# Fitting a helical minibinder to a DUF736 protein

How should two helices cover a surface where aromatic rings lie among hydroxyl groups and charges? The strands and loops of this site on a DUF736 domain-containing protein from Asticcacaulis pose that problem: burying nonpolar surface is favorable, but polar groups stripped of water need new partners.

Target sequence: MSIIGTFVKSDSGYTGNVKTVNLNFKVRLSPIENPSKDGPQFRAYSGPAEIGAGWARTAENSREYISLKLDDPSFVAPIYASLFASDDGETYNLLWTRPQAK

Starting binder: GSSSEEEFMKLLYEFFEKAQEVMQRYYERTGGEGAEEAFEIFNKYLMKFFNKVDDDPDFDLDDLIDEFRDALDEEARRLRRRRRRRRKRSS

Predicted structure:
Amino acid sequence: MSIIGTFVKSDSGYTGNVKTVNLNFKVRLSPIENPSKDGPQFRAYSGPAEIGAGWARTAENSREYISLKLDDPSFVAPIYASLFASDDGETYNLLWTRPQAK
Amino acid sequence: GSSSEEEFMKLLYEFFEKAQEVMQRYYERTGGEGAEEAFEIFNKYLMKFFNKVDDDPDFDLDDLIDEFRDALDEEARRLRRRRRRRRKRSS
């Protein structure tokens, strides 16, 4: 299991970080106004750079998570990850879901 | 806290651990191709996990992971056929 970041929720979206062996950067998830039916609900930024998108998922039992795809020319490959609320109700853990080839 | 929420979180993290092993094998077999398709299939099965874990008395995490593995195995075979067709056209 690979937690690669910790986020907090605010009125303006989510803010947190990604920290891996070669990466250490801040991320802001900003809500998209009037998102399209199948499109993302969040844009992901690191400073002024748009580096990806987030899709809000809601289960039938009302549990929620956000699927993230992050990409930048400096990345070896896109980062696919999922954002979940932790037990404390205040923080969110970003779990990496794409294993790297050996 | 709540023991049912604690159990849910344990099952969720176990799902992630097992699913990462399945996705690792997929990427090794495909040479790293098909990452977006694998992520879409992963999200489908993560949604199944959320929908079943609280509501299905017969829920079995290993059965769900087996279904996920089968879906990724099928996708890997589909990509192999696409790669063979592309090589024929380009050669």
């Amino acid at each position: 299991m690979s937690i690669i970041g910790t986020f907090v929720k605010s009125d303006s979206g989510y803010t947190g970080n990604v920290k891996t062996v070669n990466l250490n950067f801040k991320v802001r998830l900003s809500p998209i106004e009037n998102p399209s039916k199948d499109g993302p609900q969040f844009r992901a930024y690191s400073g002024p750079a748009e580096i990806g998108a987030g899709w809000a998922r809601t289960a039938e039992n009302s549990r929620e998570y956000i699927s993230l795809k992050l990409d930048d020319p400096s990345f070896v490959a896109p980062i696919y990850a999922s954002l979940f609320a932790s037990d404390d109700g205040e923080t969110y853990n970003l779990l990496w879901t794409r294993p790297q080839a050996k | 806290g709540s023991s049912s929420e604690e159990e849910f979180m344990k099952l969720l993290y176990e799902f992630f651990e097992k699913a990462q092993e399945v996705m690792q094998r997929y990427y090794e077999r495909t040479g790293g191709e098909g990452a977006e398709e694998a992520f879409e299939i992963f999200n489908k099965y993560l949604m199944k996990f959320f929908n079943k874990v609280d509501d299905d008395p017969d829920f079995d995490l290993d059965d769900l992971i087996d279904e996920f593995r089968d879906a990724l195995d099928e996708e890997a075979r589909r990509l192999r056929r696409r790669r063979r067709r592309r090589r024929k056209r380009s050669s």

All structures and changes in binding described here come from computation, not measurement. Each variant adds mutations to the incumbent, the best binder so far, and is compared with it.

## 1. Gln24Leu/Phe42His

Q: What happens with leucine in helix 1 and histidine in helix 2?

A: Predicted binding is weaker, so the starting design stays. Leu24 still meets target Pro99 but cannot make glutamine's hydrogen bond to the target's Gln100 backbone. His42 only grazes target Thr97, where phenylalanine packs. Either loss could matter.

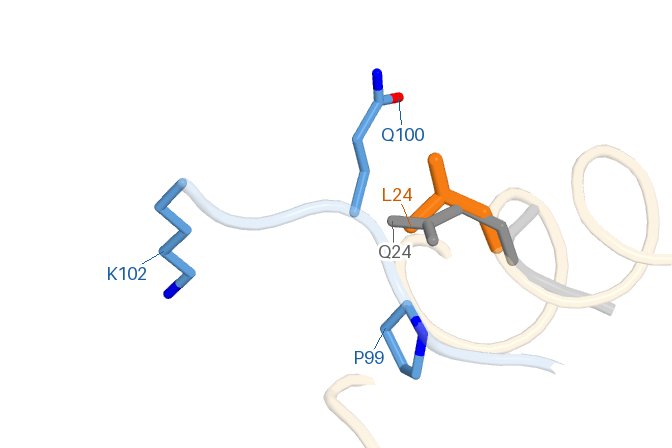
Gln24Leu beside target Pro99 and Gln100, with the old side chain gray, the new one orange and target residues blue. Each close-up shows one of several predicted models, with close polar atoms joined by dashes; a bond that most other predictions lack is treated as absent in the text.

## 2. Lys10Arg/Met47Leu

Q: How does one conservative mutation in each helix fare?

A: Predicted affinity decreases, and both are dropped. Position 10 has no lasting target contact with either side chain. Met47 spans target Arg57, Thr58 and Ala59, whereas leucine reaches only Ala59, suggesting that methionine's flexible length is useful.

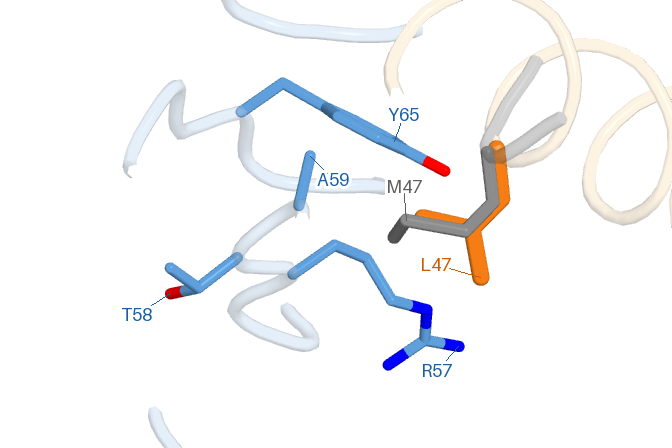
Met47Leu with target Arg57, Thr58, Ala59 and Tyr65.

## 3. Phe50Leu

Q: What follows when an aromatic ring in helix 2 becomes an aliphatic branch?

A: Predicted binding is much stronger, making this the incumbent. Leucine keeps phenylalanine's contacts with target Ala59, Tyr65 and Phe84 and its backbone hydrogen bond to target Asn61, while leaving target Arg63. The smaller side chain may fit more comfortably, though contacts alone do not explain so large a gain.

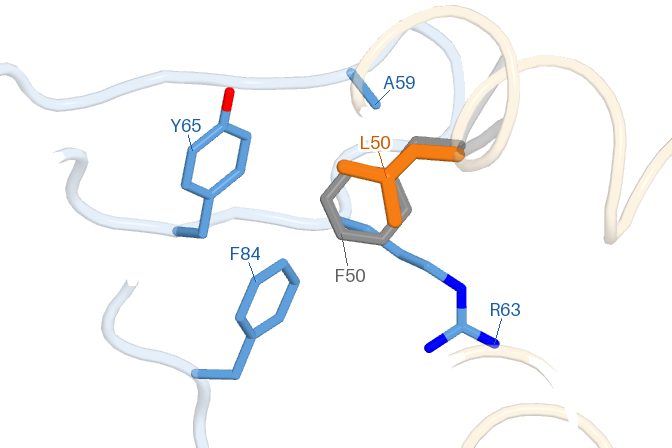
Phe50Leu among target Ala59, Arg63, Tyr65 and Phe84.

## 4. Asp54Glu

Q: Does lengthening an acidic loop residue matter?

A: Predicted affinity is essentially unchanged, and Asp54 stays. Either acid forms a hydrogen bond with target Asn61 and a salt bridge with target Arg63, so extra reach apparently adds little.

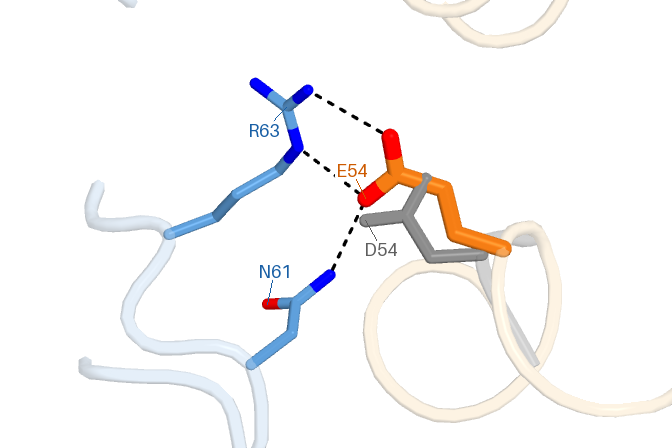
Asp54Glu with target Asn61 and Arg63.

## 5. Glu36Asp/Leu46Ile

Q: What do a shorter acid and a shifted branch do in helix 2?

A: Predicted affinity increases, and both mutations are carried forward. Asp36 preserves the salt bridge to target Lys69 and adds a hydrogen bond to target Tyr80. Ile46 retains target Tyr65 but loses target Phe84. The added bond may help, although neither mutation is tested alone.

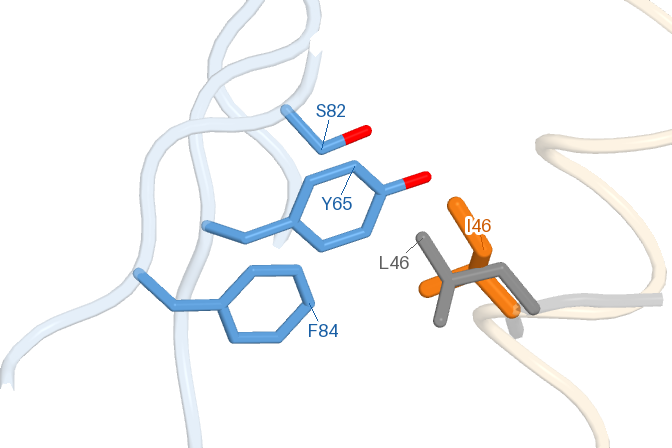
Leu46Ile near target Tyr65, Ser82 and Phe84.

## 6. Tyr13Arg

Q: How does a positive charge compare with an aromatic ring in helix 1?

A: The variant has weaker predicted binding and is set aside. Tyrosine rests against target Met1 and Leu95 and hydrogen-bonds to target Asn93. Arginine keeps only Met1, suggesting that this spot suits a ring with a polar tip.

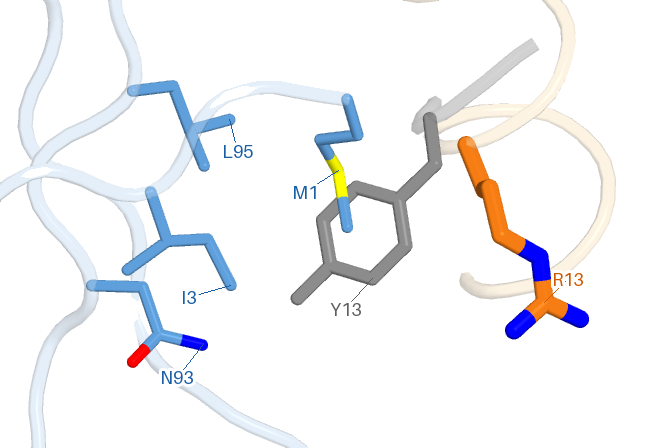
Tyr13Arg with target Met1, Asn93 and Leu95.

## 7. Glu6Met/Phe39Val

Q: What comes of methionine in helix 1 and valine in helix 2?

A: Predicted affinity decreases sharply, and the incumbent stands. In the incumbent, Glu6 skims target Asp87, while Phe39 covers target Ser67, Tyr80 and Ala81. The variant cannot be placed reliably, so its contacts are unknown. Valine's low helix propensity is one possible cause.

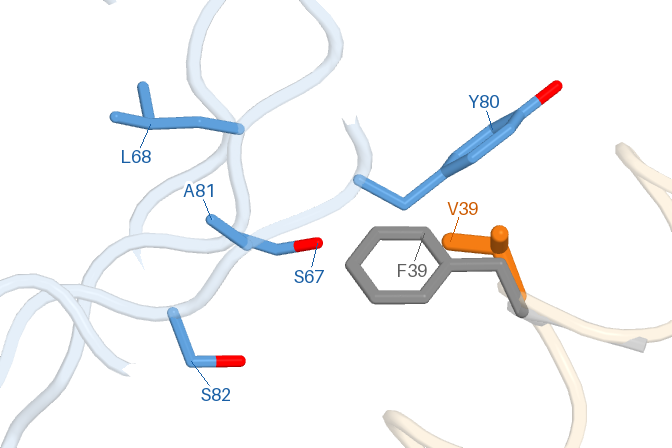
Phe39Val overlaid on the earlier design's pose, near target Ser67, Tyr80 and Ala81.

## 8. Gln20Leu/Gln24Met

Q: What if two glutamines in helix 1 become nonpolar?

A: Predicted binding weakens, so both glutamines remain. Position 20 still touches target Thr97, and position 24 target Pro99. Leu20, however, gives up a hydrogen bond to the target's Met1 backbone, a plausible cost.

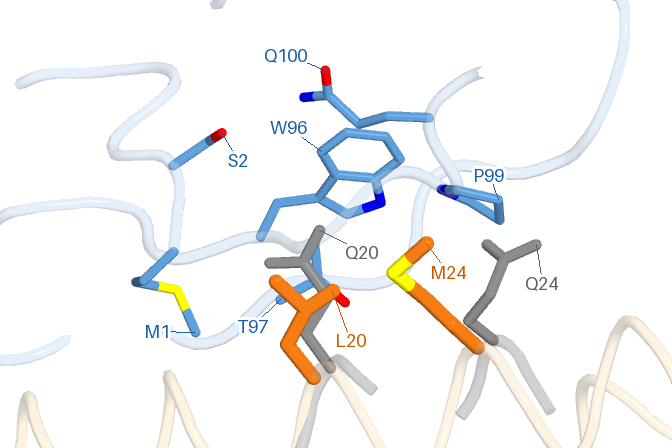
Gln20Leu/Gln24Met with target Met1, Thr97 and Pro99.

## 9. Glu17Phe/Tyr27Lys

Q: What is the effect of adding one ring to helix 1 and removing another?

A: Predicted affinity holds about level, and neither mutation is kept. Position 17 hardly reaches target Met1 in either form. Tyr27 lies against target Arg98, whereas lysine meets target Pro99, perhaps an even trade.

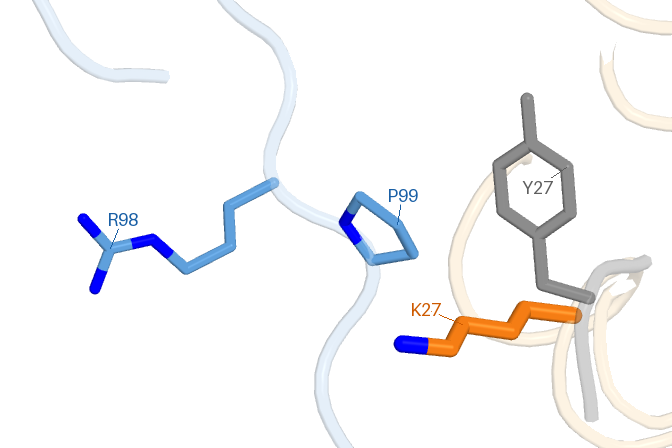
Tyr27Lys beside target Arg98 and Pro99.

## 10. Glu17Arg/Leu50Phe

Q: How does a charge reversal in helix 1 combine with restoring phenylalanine in helix 2?

A: Predicted binding is weaker, and the incumbent is retained. Position 17 stays at the fringe of target Met1. Phe50 keeps leucine's partners and adds target Glu64, so more contacts need not mean a better fit. This agrees with variant 3, though Arg17 may contribute.

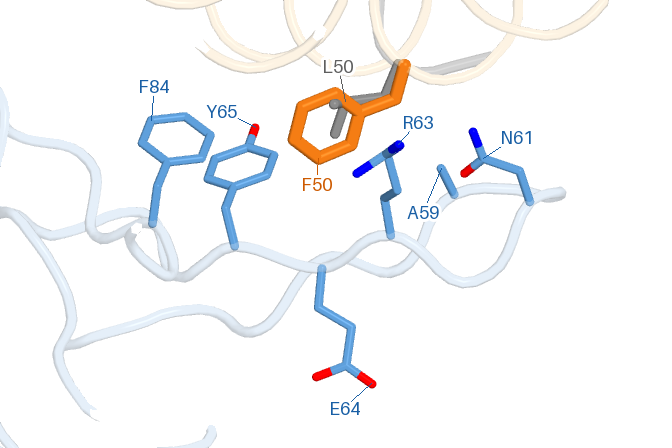
Leu50Phe among target Ala59, Arg63, Glu64, Tyr65 and Phe84.

## 11. Phe39Lys/Asp54Asn

Q: What do lysine in helix 2 and a neutral amide in the loop produce?

A: Predicted binding is far weaker, and both are discarded. No dependable model of the complex emerges. Lysine would bring charge to phenylalanine's place against target Tyr80 and Ala81, and asparagine cannot form aspartate's salt bridge with target Arg63. Either could be responsible.

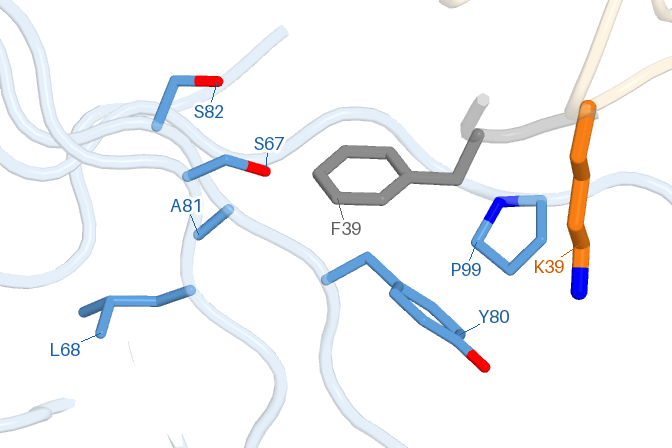
Phe39Lys with target Ser67, Tyr80 and Ala81.

## 12. Ile46Trp/Met47Asp

Q: How do tryptophan and aspartate fare as neighbors in helix 2?

A: Predicted affinity falls steeply, leaving the incumbent in place. Both original residues touch target Tyr65, and Met47 also spans target Thr58 and Ala59. The variant's position on the target is uncertain, so crowding by tryptophan and burial of the acid are only possibilities.

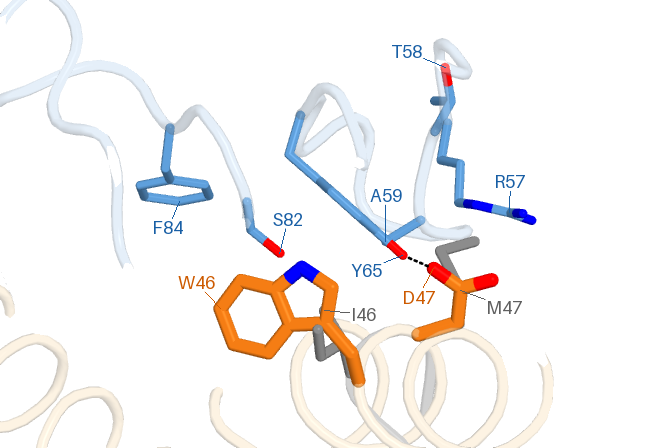
Ile46Trp/Met47Asp near target Thr58, Ala59, Tyr65 and Phe84.

## 13. Phe39Asn/Phe42Ile

Q: What happens when two rings in helix 2 give way to smaller side chains?

A: Predicted binding strengthens, and this variant becomes the incumbent. Asn39 keeps target Tyr80 while releasing target Ser67 and Ala81, and Ile42 still meets target Thr97. Elsewhere, binder Met9 gains target Ser86 and Asp87, and binder Gln20 hydrogen-bonds to the target's Trp96 backbone. The pair may let the helices settle differently; position 39 evidently need not be aromatic.

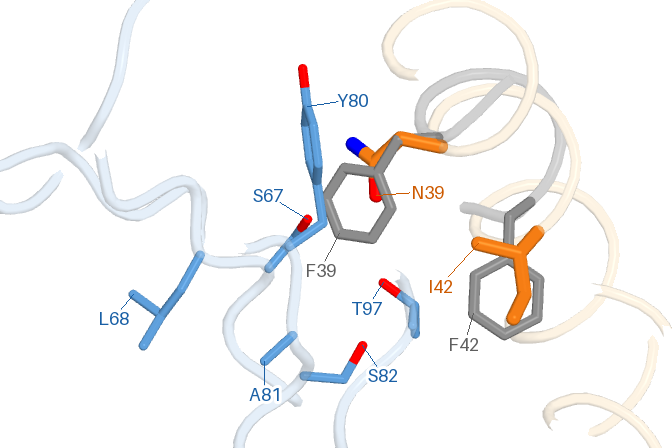
Phe39Asn/Phe42Ile with target Ser67, Tyr80, Ala81 and Thr97.

## 14. Met9Asn/Gln20Glu

Q: What follows from placing an amide and an acid in helix 1?

A: A large decrease in predicted affinity rules out the pair. In the incumbent, Met9 lies against target Ser86 and Asp87, and Gln20 bonds to the backbone of target Ser2 and Trp96. Glutamate lacks glutamine's hydrogen-bond donor, but without a trustworthy model of the variant the cause stays open.

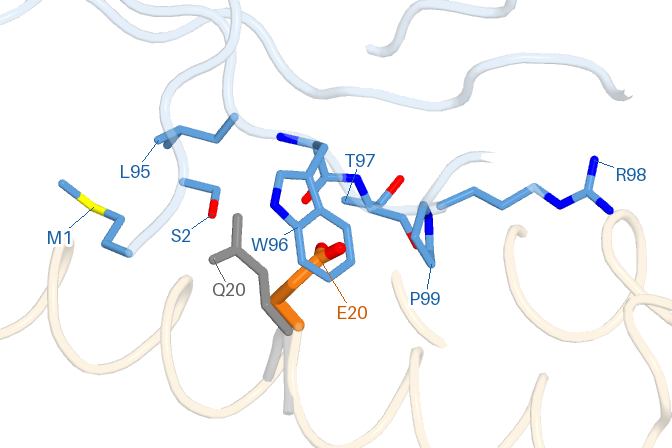
Gln20Glu overlaid on the earlier design's pose, near target Ser2 and Trp96.

## 15. Met9Asn/Ala35Gly

Q: What if the same asparagine is paired with glycine in helix 2?

A: Predicted binding is much weaker, so neither is adopted. Asn9 replaces methionine's packing with a hydrogen bond to target Asp87. Ala35 touches target Tyr80 and Arg98, whereas glycine scarcely reaches Tyr80 and may also loosen the helix.

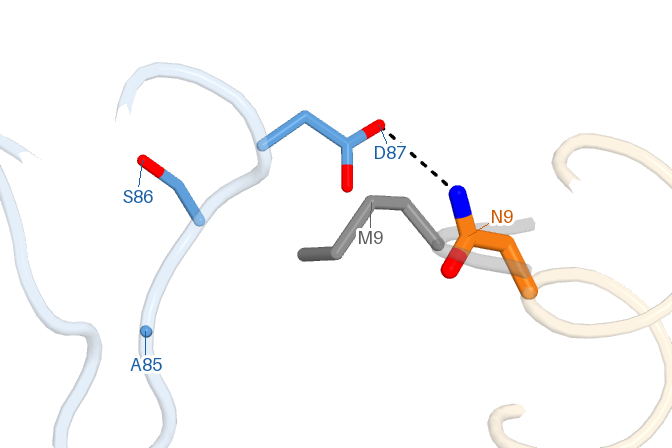
Met9Asn beside target Ala85, Ser86 and Asp87.

## 16. Met9Asn

Q: What does this helix 1 mutation do alone?

A: Predicted affinity decreases greatly, and Met9 stays. Asparagine touches and hydrogen-bonds to target Asp87 but loses target Ser86. Binder Gln20 also loses its bond to target Trp96, and binder Tyr27 and Gly32 part from target Arg98. This mutation suffices for a large loss, perhaps because methionine helps seat the whole helix.

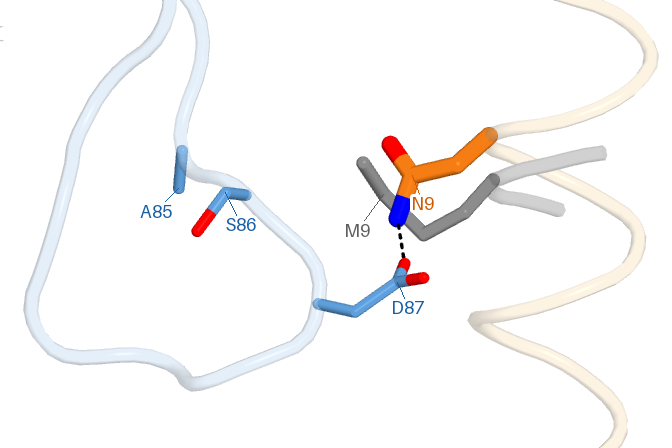
Met9Asn with target Ala85, Ser86 and Asp87.

## 17. Ala35Leu

Q: How does a larger nonpolar side chain fare at this helix 2 position?

A: Predicted binding is weaker, so alanine remains. Leucine keeps target Tyr80 but loses target Arg98, as does the backbone of binder Gly32. The added bulk may nudge that target loop away.

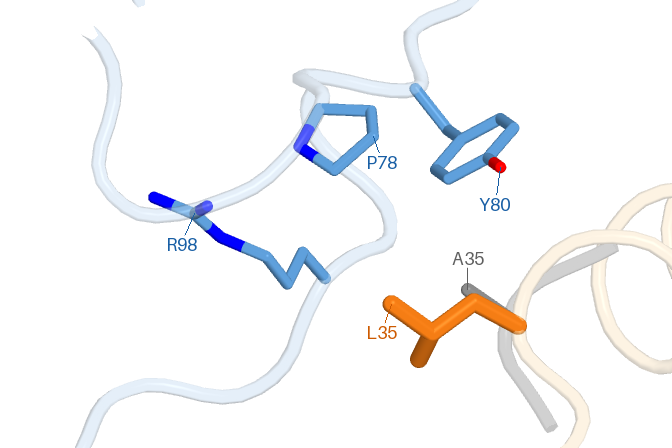
Ala35Leu near target Pro78, Tyr80 and Arg98.

## What the target wants

The best design is variant 13, which carries Glu36Asp/Phe39Asn/Phe42Ile/Leu46Ile/Phe50Leu. Its predicted binding is much stronger than the starting binder's, and its interface is modelled with confidence.

Final binder: GSSSEEEFMKLLYEFFEKAQEVMQRYYERTGGEGADEANEIINKYIMKFLNKVDDDPDFDLDDLIDEFRDALDEEARRLRRRRRRRRKRSS

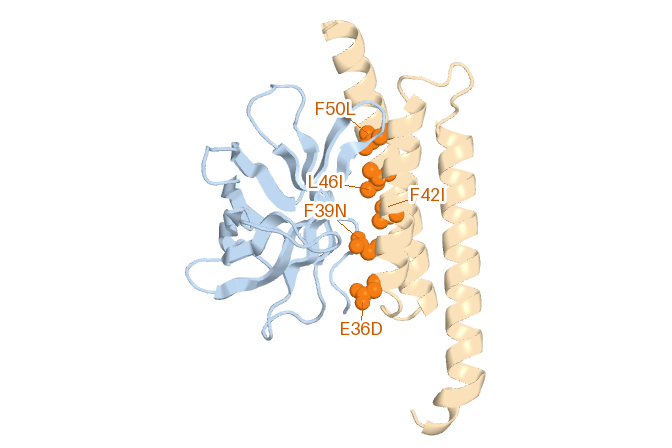
The final complex, with the target pale blue, the binder pale orange and side chains that differ from the start as orange spheres.

The predictions favor medium-sized nonpolar side chains around target Tyr65: binder Ile46, flexible Met47 and especially Leu50, the only gain traced to a single mutation. Around target Tyr80 they favor compact binder residues, namely Ala35, Asn39 and Asp36, which also pairs with target Lys69. Binder Ile42 covers target Thr97. Support for the choices at 36, 39, 42, 46 and 47 comes only from paired mutations.

On helix 1, the predictions favor long, nonpolar Met9, aromatic Tyr13 and a Gln20 amide that bonds to target backbone. Either acid serves at binder position 54, opposite target Arg63.

They disfavor asparagine at binder position 9, arginine at 13, leucine at 35 and phenylalanine at 50. Less certainly, they also argue against charge at 39 or 47, great bulk at 46 and loss of the amide at 20.